# Designing a minibinder for a YbaK domain protein

The target is a YbaK/aminoacyl-tRNA synthetase-associated domain-containing protein from Candidatus Doudnabacteria.

Target sequence: MPIAKNLEKLLKTNKIKYEVVEHRKVYTAFDAAQTQDIKETEVAKAVLLKGKKTMYLAVLPASNNCDFKALAKLVDDKVSIAKEKDINQKLKTKVGLIAPFGTLFKIPVVLDKKLLKNKKINLPAGSYTESIKISIKDYLKLENPTQGSFAVKKT

Starting binder: DDDDEILSILYILYEQLQDRLQQAKSDDDIDDFEKAKKIRILRMMIAYVRQMIRIYRRRRAARRARRQ

Modelled complex:
């Protein structure tokens, strides 16, 4: 299953260098990392947040969780996890497959600074069998996210 | 591989429980006693799913070692 066509078009139109990473069929970015021997610190995930003002796409290490109080302060909005139907219907994708590109969905991105420690990051791409690797510098140029610290260890 | 599909489902559930736990910790609109109970239940469920993940990872590893 190839990466999402709208993502491929976005990357090519903006001349973003990217590498496609093939893997077995998986349902989460974390599971993809486990099946491909990719460093977990390089793997990002996207969490769709519902706020009072708008929706937000929180982008953070796949091995971490969102601190919702930190997120609320960072975006100056009360936020909660968006429901699965919002992901399916509004983003037309599945849990675990959300490409962390707010430009695709007209949703602002909030990025956890832990991802900045990597030169390249591995991202879900709307595909069960393919993800992408791009430079953090190119990601920042494309998405221009609000940056902050909101990722915490999983229990 | 059946273990791969089971593990994928367990990781989805693990992610959902972790998200719910963090949201519960951040919820100042509920009573502190009810918040603590919700957090305790979610932690118990997470521990159970984590153990199931360990079990199926060991099964998959053992199966792959026998094939090689």
């Amino acid at each position: 299953m190839p990466i999402a066509k709208n993502l491929e078009k976005l990357l090519k139109t903006n001349k973003i260098k990217y590498e496609v990473v093939e893997h077995r069929k998986v349902y989460t970015a974390f599971d993809a990392a486990q099946t491909q021997d990719i460093k977990e610190t390089e793997v990002a995930k996207a969490v769709l947040l519902k706020g009072k003002k708008t929706m937000y796409l929180a982008v953070l290490p796949a091995s971490n969780n969102c601190d919702f109080k930190a997120l609320a302060k960072l975006v100056d909005d009360k936020v909660s996890i968006a429901k699965e139907k919002d992901i399916n219907q509004k983003l037309k994708t599945k849990v675990g497959l959300i490409a962390p590109f707010g430009t695709l969905f007209k949703i602002p991105v909030v990025l956890d600074k832990k991802l900045l420690k990597n030169k390249k990051i591995n991202l879900p791409a709307g595909s069960y069998t393919e993800s992408i690797k791009i430079s953090i510098k190119d990601y920042l140029k494309l998405e221009n996210p609000t940056q902050g610290s909101f990722a915490v260890k999983k229990t | 591989d059946d273990d791969d599909e089971i593990l994928s489902i367990l990781y989805i559930l693990y992610e959902q429980l972790q998200d719910r736990l963090q949201q519960a910790k951040s919820d100042d609109d509920i009573d502190d006693f009810e918040k603590a109970k919700k957090i305790r239940i979610l932690r118990m469920m997470i521990a159970y799913v984590r153990q199931m993940i360990r079990i199926y990872r060991r099964r998959r590893a053992a199966r792959r070692a026998r094939r090689q």

Every structure and binding outcome here is computed, not measured.

## D4E/S26T

Can two conservative substitutions help? The binder's Asp4 forms a salt bridge with the target's Arg24, while its Ser26 grazes the target's Asp67, Phe68 and Lys69. The mutant is predicted to impair binding. It has no reliable placement on the target, so contacts cannot explain why.

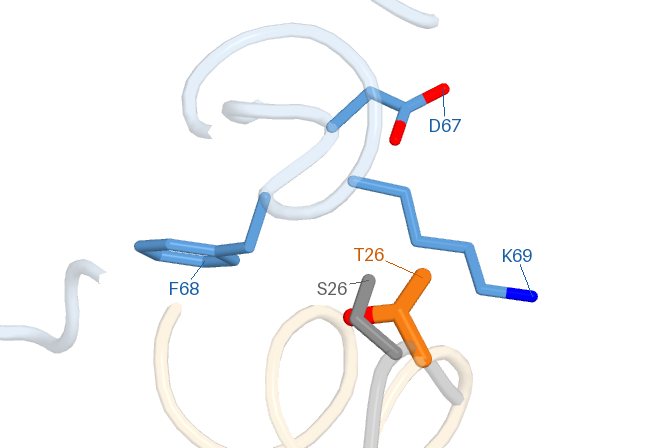
S26T beside target Asp67, Phe68 and Lys69, with the old side chain gray, the new one orange and the target's residues blue. Each close-up shows one of several predicted models, with close polar atoms joined by dashes; the description keeps to bonds found in a majority of the models.

## Y11K/R57K

What do two lysines do? Binder Tyr11 rests against target Phe30, Asp31 and Gln34, and binder Arg57 hydrogen-bonds to that same glutamine. The pair is predicted to impair binding severely. No dependable complex emerges, and either substitution could be responsible.

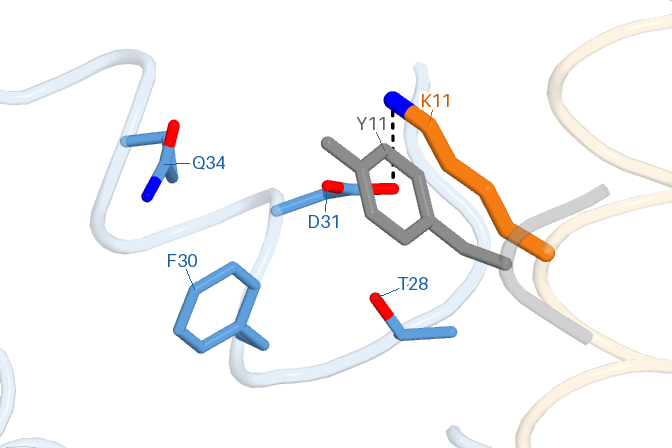
Y11K with target Thr28, Phe30, Asp31 and Gln34.

## E5S

Does binder Glu5, which has no consistent contact with the target, matter? Serine here is predicted to impair binding. It only brushes target Lys25, and although binder Tyr11 gains a contact, the Asp4 salt bridge to target Arg24 disappears. Removing an acid near basic target residues may loosen this end of the helix.

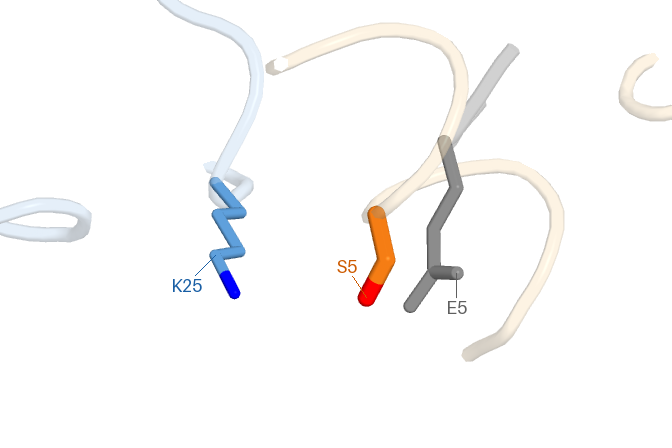
E5S near target Lys25.

## Y11F/E15R

What if binder Tyr11, beside target Phe30, loses its hydroxyl while binder Glu15, salt-bridged to target Lys45 and Lys154, becomes arginine? Predicted binding is greatly impaired, and the placement is uncertain. Putting a positive charge between two lysines is the likelier cause, though this mutant does not isolate it.

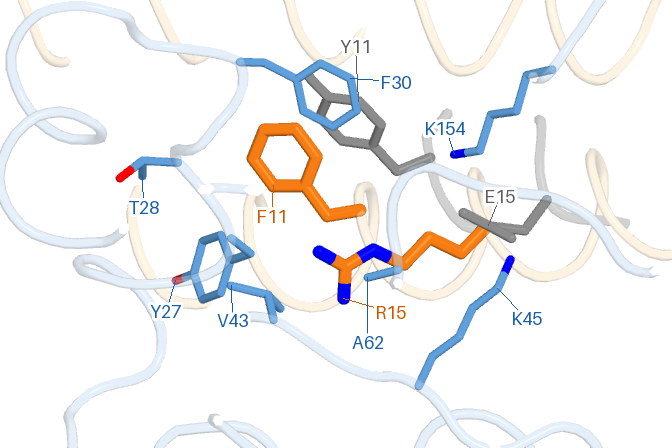
E15R and Y11F with target residues including Phe30, Lys45 and Lys154.

## D4E/E15A

Here binder Asp4, the partner of target Arg24, lengthens, and binder Glu15, the partner of target Lys45 and Lys154, shrinks to alanine. How does the mutant fare? It is predicted to impair binding sharply, with no trustworthy pose. Alanine brings no repulsion, so simply losing the acid may be costly, although D4E could contribute.

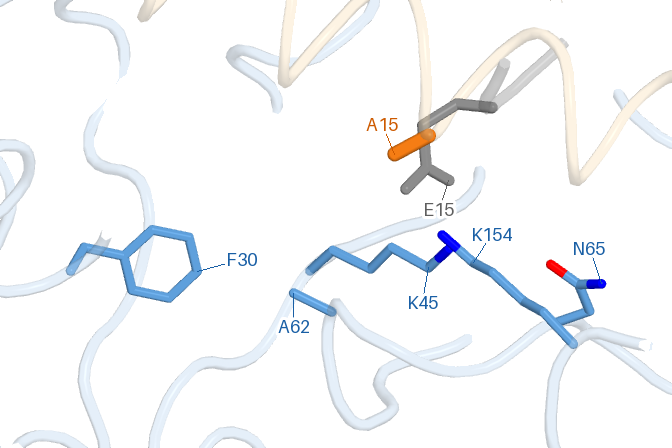
E15A with target residues including Lys45, Asn65 and Lys154.

## E15R/S26A

How does arginine in place of the salt-bridging binder Glu15 pair with alanine at binder Ser26, which skims target Phe68? The combination is predicted to impair binding greatly. Its position on the target is unresolved, and charge reversal is again the main suspect.

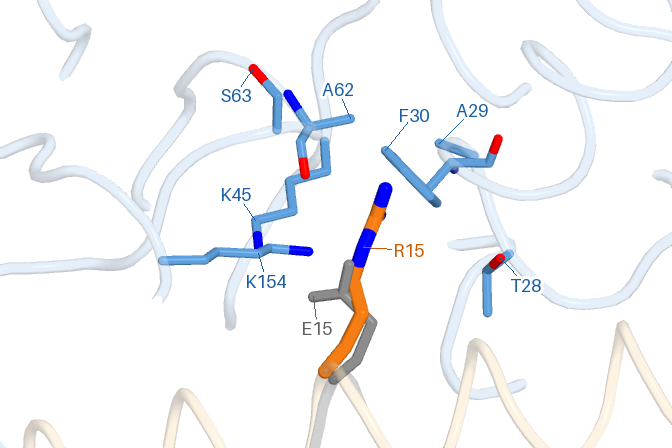
E15R overlaid on the incumbent's pose, with target residues including Lys45 and Lys154.

## E15K

What happens when only binder Glu15 changes, turning the partner of target Lys45 and Lys154 into another lysine? This alone is predicted to impair binding drastically, leaving no credible pose. Together with the arginine and alanine mutants, it suggests that the two target lysines need a negative charge opposite them. The starting design remains the incumbent.

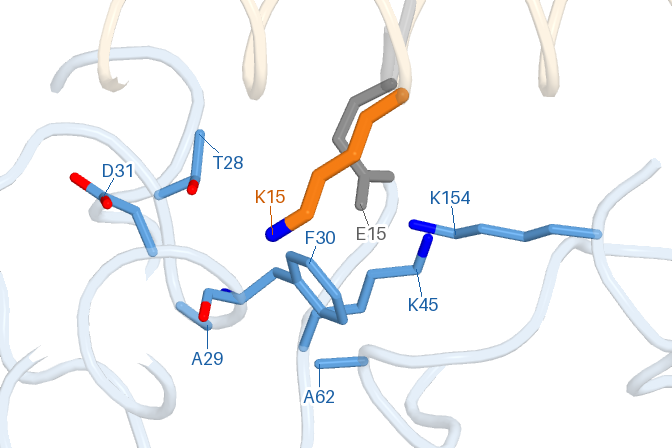
E15K overlaid on the incumbent's pose, with target residues including Lys45 and Lys154.

## Y11I/Q22E

Binder Tyr11 lies against target Phe30, Asp31 and Gln34, and binder Gln22 against target Asn65 and Phe68. What do isoleucine and glutamate bring? They are predicted to improve binding, and both carry forward.

Ile11 meets target Val26 and Thr28, while Glu22 keeps the glutamine's neighbors. Binder Glu5 gains a salt bridge with target Lys25, and binder Arg57 reaches target Thr28 and Phe30, though some contacts with target Tyr27 and Asp31 go. The smaller side chain may let the helix settle differently, but neither substitution can claim the credit alone.

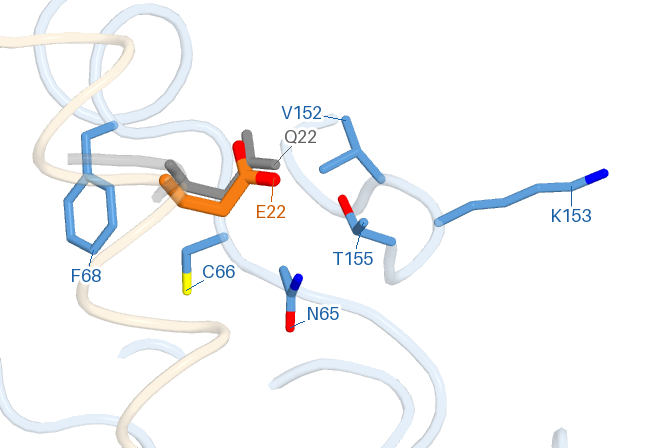
Q22E with target residues including Asn65 and Phe68.

## D19L

Binder Asp19 touches the target's Ile81. How does leucine compare? It is predicted to improve binding and joins the incumbent. Leu19 contacts target Val47 and Cys66 as well as Ile81, and the backbone of binder Gln18 gains a hydrogen bond to target Asn65. This largely nonpolar patch probably suits a modest hydrophobic side chain better than a carboxylate, which is costly to remove from water.

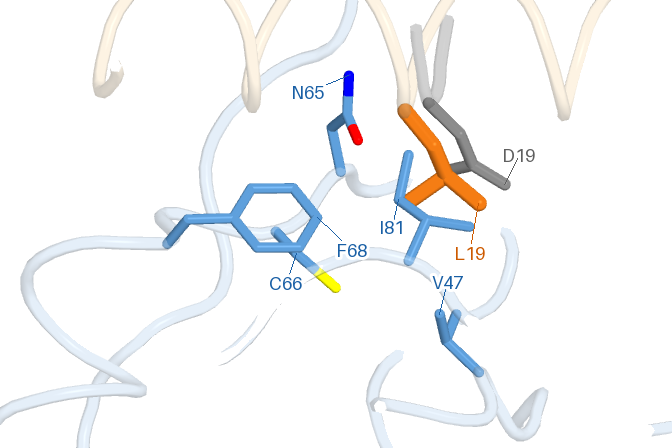
D19L with target residues including Val47, Cys66 and Ile81.

## D4I/Q23K

In the incumbent, binder Asp4 touches target Val26. Binder Gln23 lies against target Phe68, Ser80 and Ile81, hydrogen-bonding to the Ile81 backbone. What follows when they become isoleucine and lysine? The prediction is heavily impaired binding. Ile4 sits by target Lys25, and Lys23 loses both links to Ile81. That lost hydrogen bond may matter, as may the shift toward positive charge against a lysine-rich target.

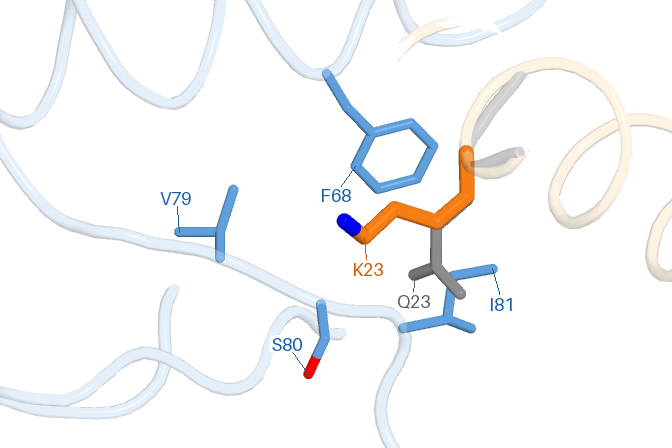
Q23K with target Phe68, Val79, Ser80 and Ile81.

## I12L/E15D

Do small changes of shape count? Binder Ile12 contacts target Val95, and binder Glu15 bridges target Lys45 and Lys154. Leucine and aspartate are together predicted to improve binding, making this the new incumbent.

Asp15 keeps both salt bridges, and Leu12 lies against target Tyr27 and Thr28. Binder Asp4 regains its bridge to target Arg24 and binder Glu5 hydrogen-bonds to Tyr27, while binder Leu19 leaves target Ile81. The pair seems to adjust how the helix sits while preserving the key charge.

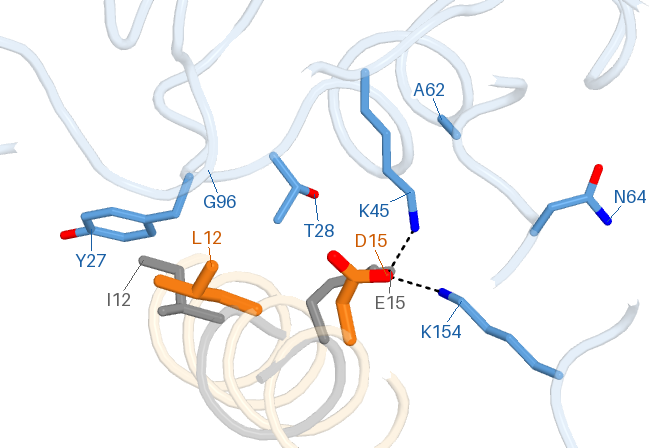
E15D and I12L with target residues including Tyr27, Thr28, Lys45 and Lys154.

## R20W/S26D

Binder Arg20 only grazes target Ile81, and binder Ser26 leans on target Lys69. What about tryptophan and aspartate? This mutant is predicted to impair binding. Trp20 makes little more contact than arginine did. Asp26 hydrogen-bonds to the backbone of target Phe68 and Lys69 but sits near target Asp67, where repulsion may outweigh the new bonds.

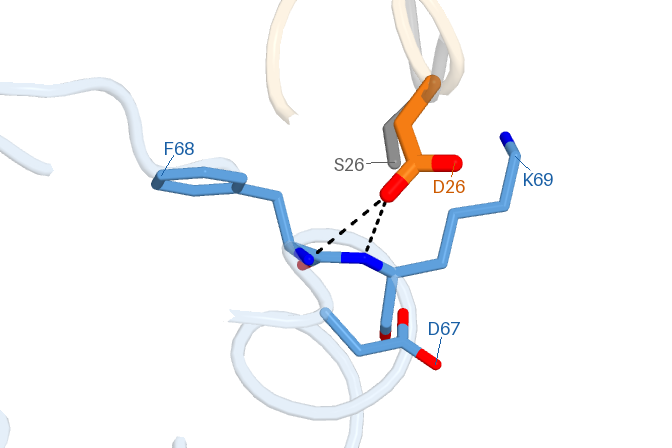
S26D with target Asp67, Phe68 and Lys69.

## L12Q/R50N

Binder Leu12 rests on target Tyr27 and Thr28, while binder Arg50 hydrogen-bonds to the backbone of target Thr155. Can two amides stand in? They are predicted to impair binding.

Gln12 adds hydrogen bonds to the backbone of target Tyr27 and Val95, but Asn50 has no lasting contact. Binder Tyr14 also loses its bond to Thr155, and binder Asp4 its bridge to target Arg24. Those losses at both ends of the site probably exceed the gain.

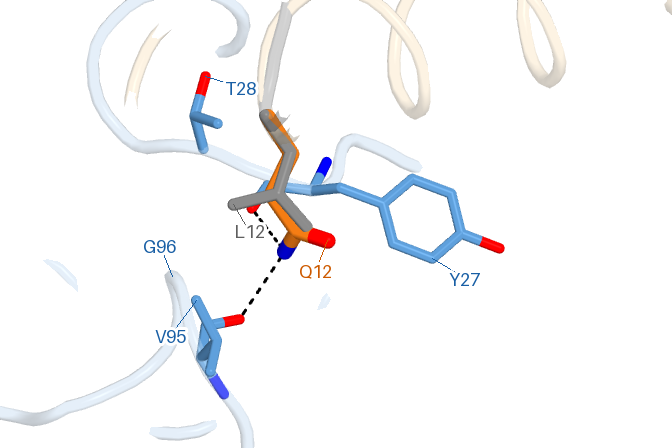
L12Q with target Tyr27, Thr28, Val95 and Gly96.

## Q23E

Can glutamate replace binder Gln23 against target Phe68, Ser80 and Ile81? Predicted binding is essentially unchanged, and the incumbent keeps glutamine. Glu23 preserves all these contacts, including the hydrogen bond to the Ile81 backbone. Shape and a hydrogen-bonding oxygen, which the two share and lysine lacks, may be what counts.

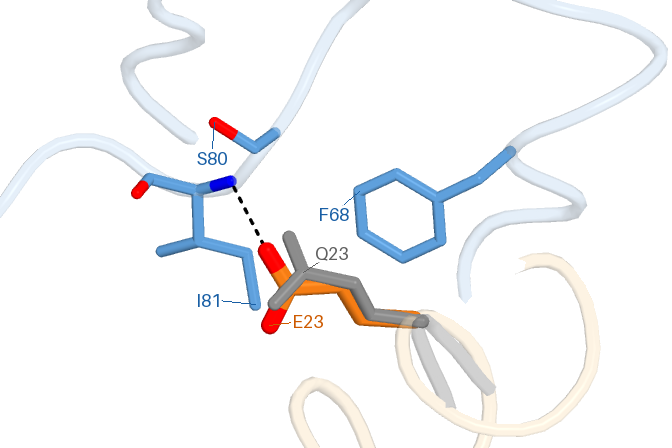
Q23E with target Phe68, Ser80 and Ile81.

## Q16V/Q18S

What does shortening two binder glutamines do? Gln16 contacts target Val95, and Gln18 lies along target Lys154 and hydrogen-bonds to the backbone of target Thr155. The substitutions are predicted to impair binding. Val16 hardly reaches Val95, and Ser18 keeps its backbone bond to target Asn65 but loses the bond to Thr155. Both side chains may simply be too short.

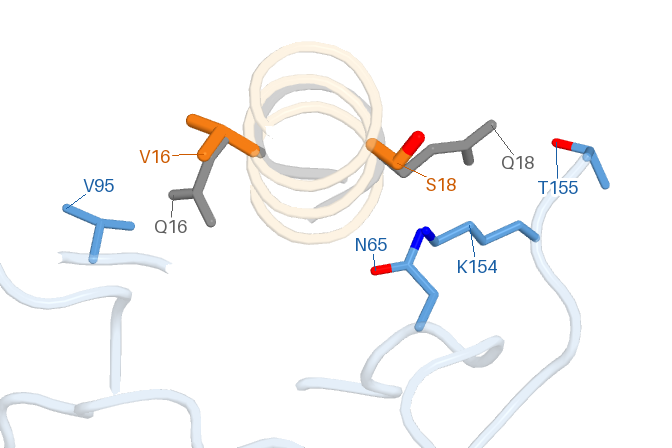
Q18S and Q16V with target Asn65, Val95, Lys154 and Thr155.

## Y14T

Binder Tyr14 hydrogen-bonds to the backbone of target Thr155. Will threonine's hydroxyl serve? The substitution is predicted to impair binding. Thr14 makes no stable contact, presumably because it lacks the ring that holds tyrosine's hydroxyl far out from the helix.

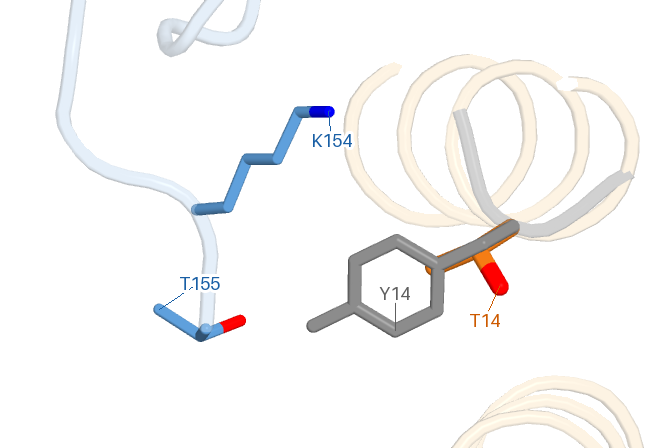
Y14T with target Lys154 and Thr155.

## R20A/E22A

How much rests on binder Arg20, at the edge of target Ile81, and binder Glu22, against target Asn65 and Phe68? Two alanines leave predicted binding about the same, so the incumbent stays. Ala20 still skims Ile81, and Ala22 keeps only Phe68. Neither long side chain appears essential, which hints that Y11I mattered more than Q22E earlier.

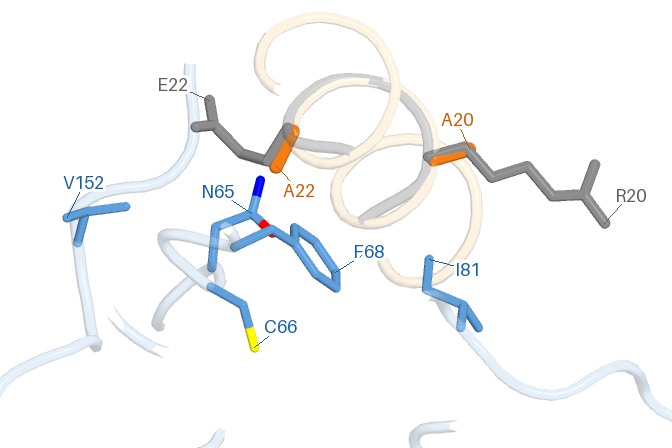
E22A and R20A with target residues including Asn65, Phe68 and Ile81.

## D15E/L19E

Binder Asp15 bridges target Lys45 and Lys154, and binder Leu19 sits against target Val47 and Cys66. What if both become glutamate? The mutant is predicted to impair binding. Glu15 touches target Thr28 but bridges only Lys154, and Glu19 leaves its patch for target Ile81. Since glutamate at 15 made both bridges in earlier designs, returning a charge to 19 is the likelier problem.

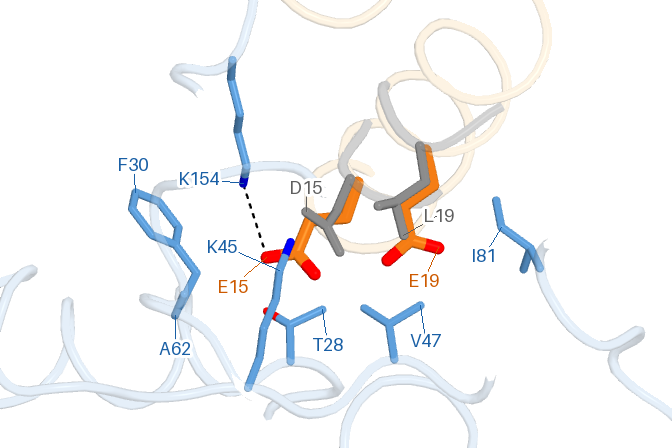
D15E and L19E with target residues including Lys45, Val47, Ile81 and Lys154.

## L19F/L21I

Binder Leu19 contacts target Val47 and Cys66, while binder Leu21 just brushes target Thr155. How do phenylalanine and isoleucine fare? They are predicted to impair binding severely, and no reliable complex emerges. The ring may be too bulky for the patch, though isoleucine's β-branching could also disturb the helix.

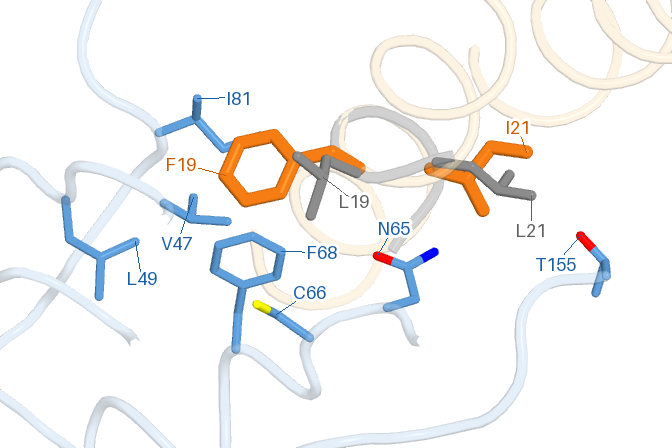
L19F and L21I overlaid on the incumbent's pose, with target residues including Val47, Cys66 and Thr155.

## The best design

The best design carries Y11I/I12L/E15D/D19L/Q22E. It is predicted to bind far better than the start, and its modelled interface is a confident one.

Final binder: DDDDEILSILILLYDQLQLRLEQAKSDDDIDDFEKAKKIRILRMMIAYVRQMIRIYRRRRAARRARRQ

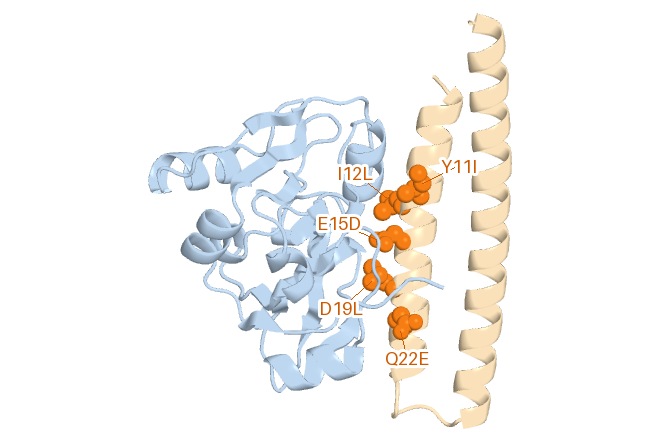
The final complex, with the target pale blue, the binder pale orange and side chains that differ from the start as orange spheres.

## What this target wants

Above all, the predictions favor an acid at binder position 15, facing target Lys45 and Lys154, and a medium-sized nonpolar side chain at 19, against target Val47 and Cys66. They also favor Ile11 and Leu12 near the target's Tyr27 to Asp31 stretch, though each arrived with another substitution.

Around that core, the preferred designs keep binder Tyr14, Gln18 and Arg50, all long enough to reach the backbone of target Thr155. Binder Asp4 and Glu5 sit near target Arg24 and Lys25, binder Gln16 reaches target Val95, and glutamine or glutamate at binder position 23 bonds to the backbone of target Ile81. Binder positions 20 and 22 tolerate alanine.

The predictions argue most clearly against losing or reversing the charge at binder position 15, placing an acid at 19, and shortening Tyr14 or Glu5. Paired substitutions also cast doubt on an aromatic ring at 19, lysine at 11 or 23, and an acid at 26 beside target Asp67.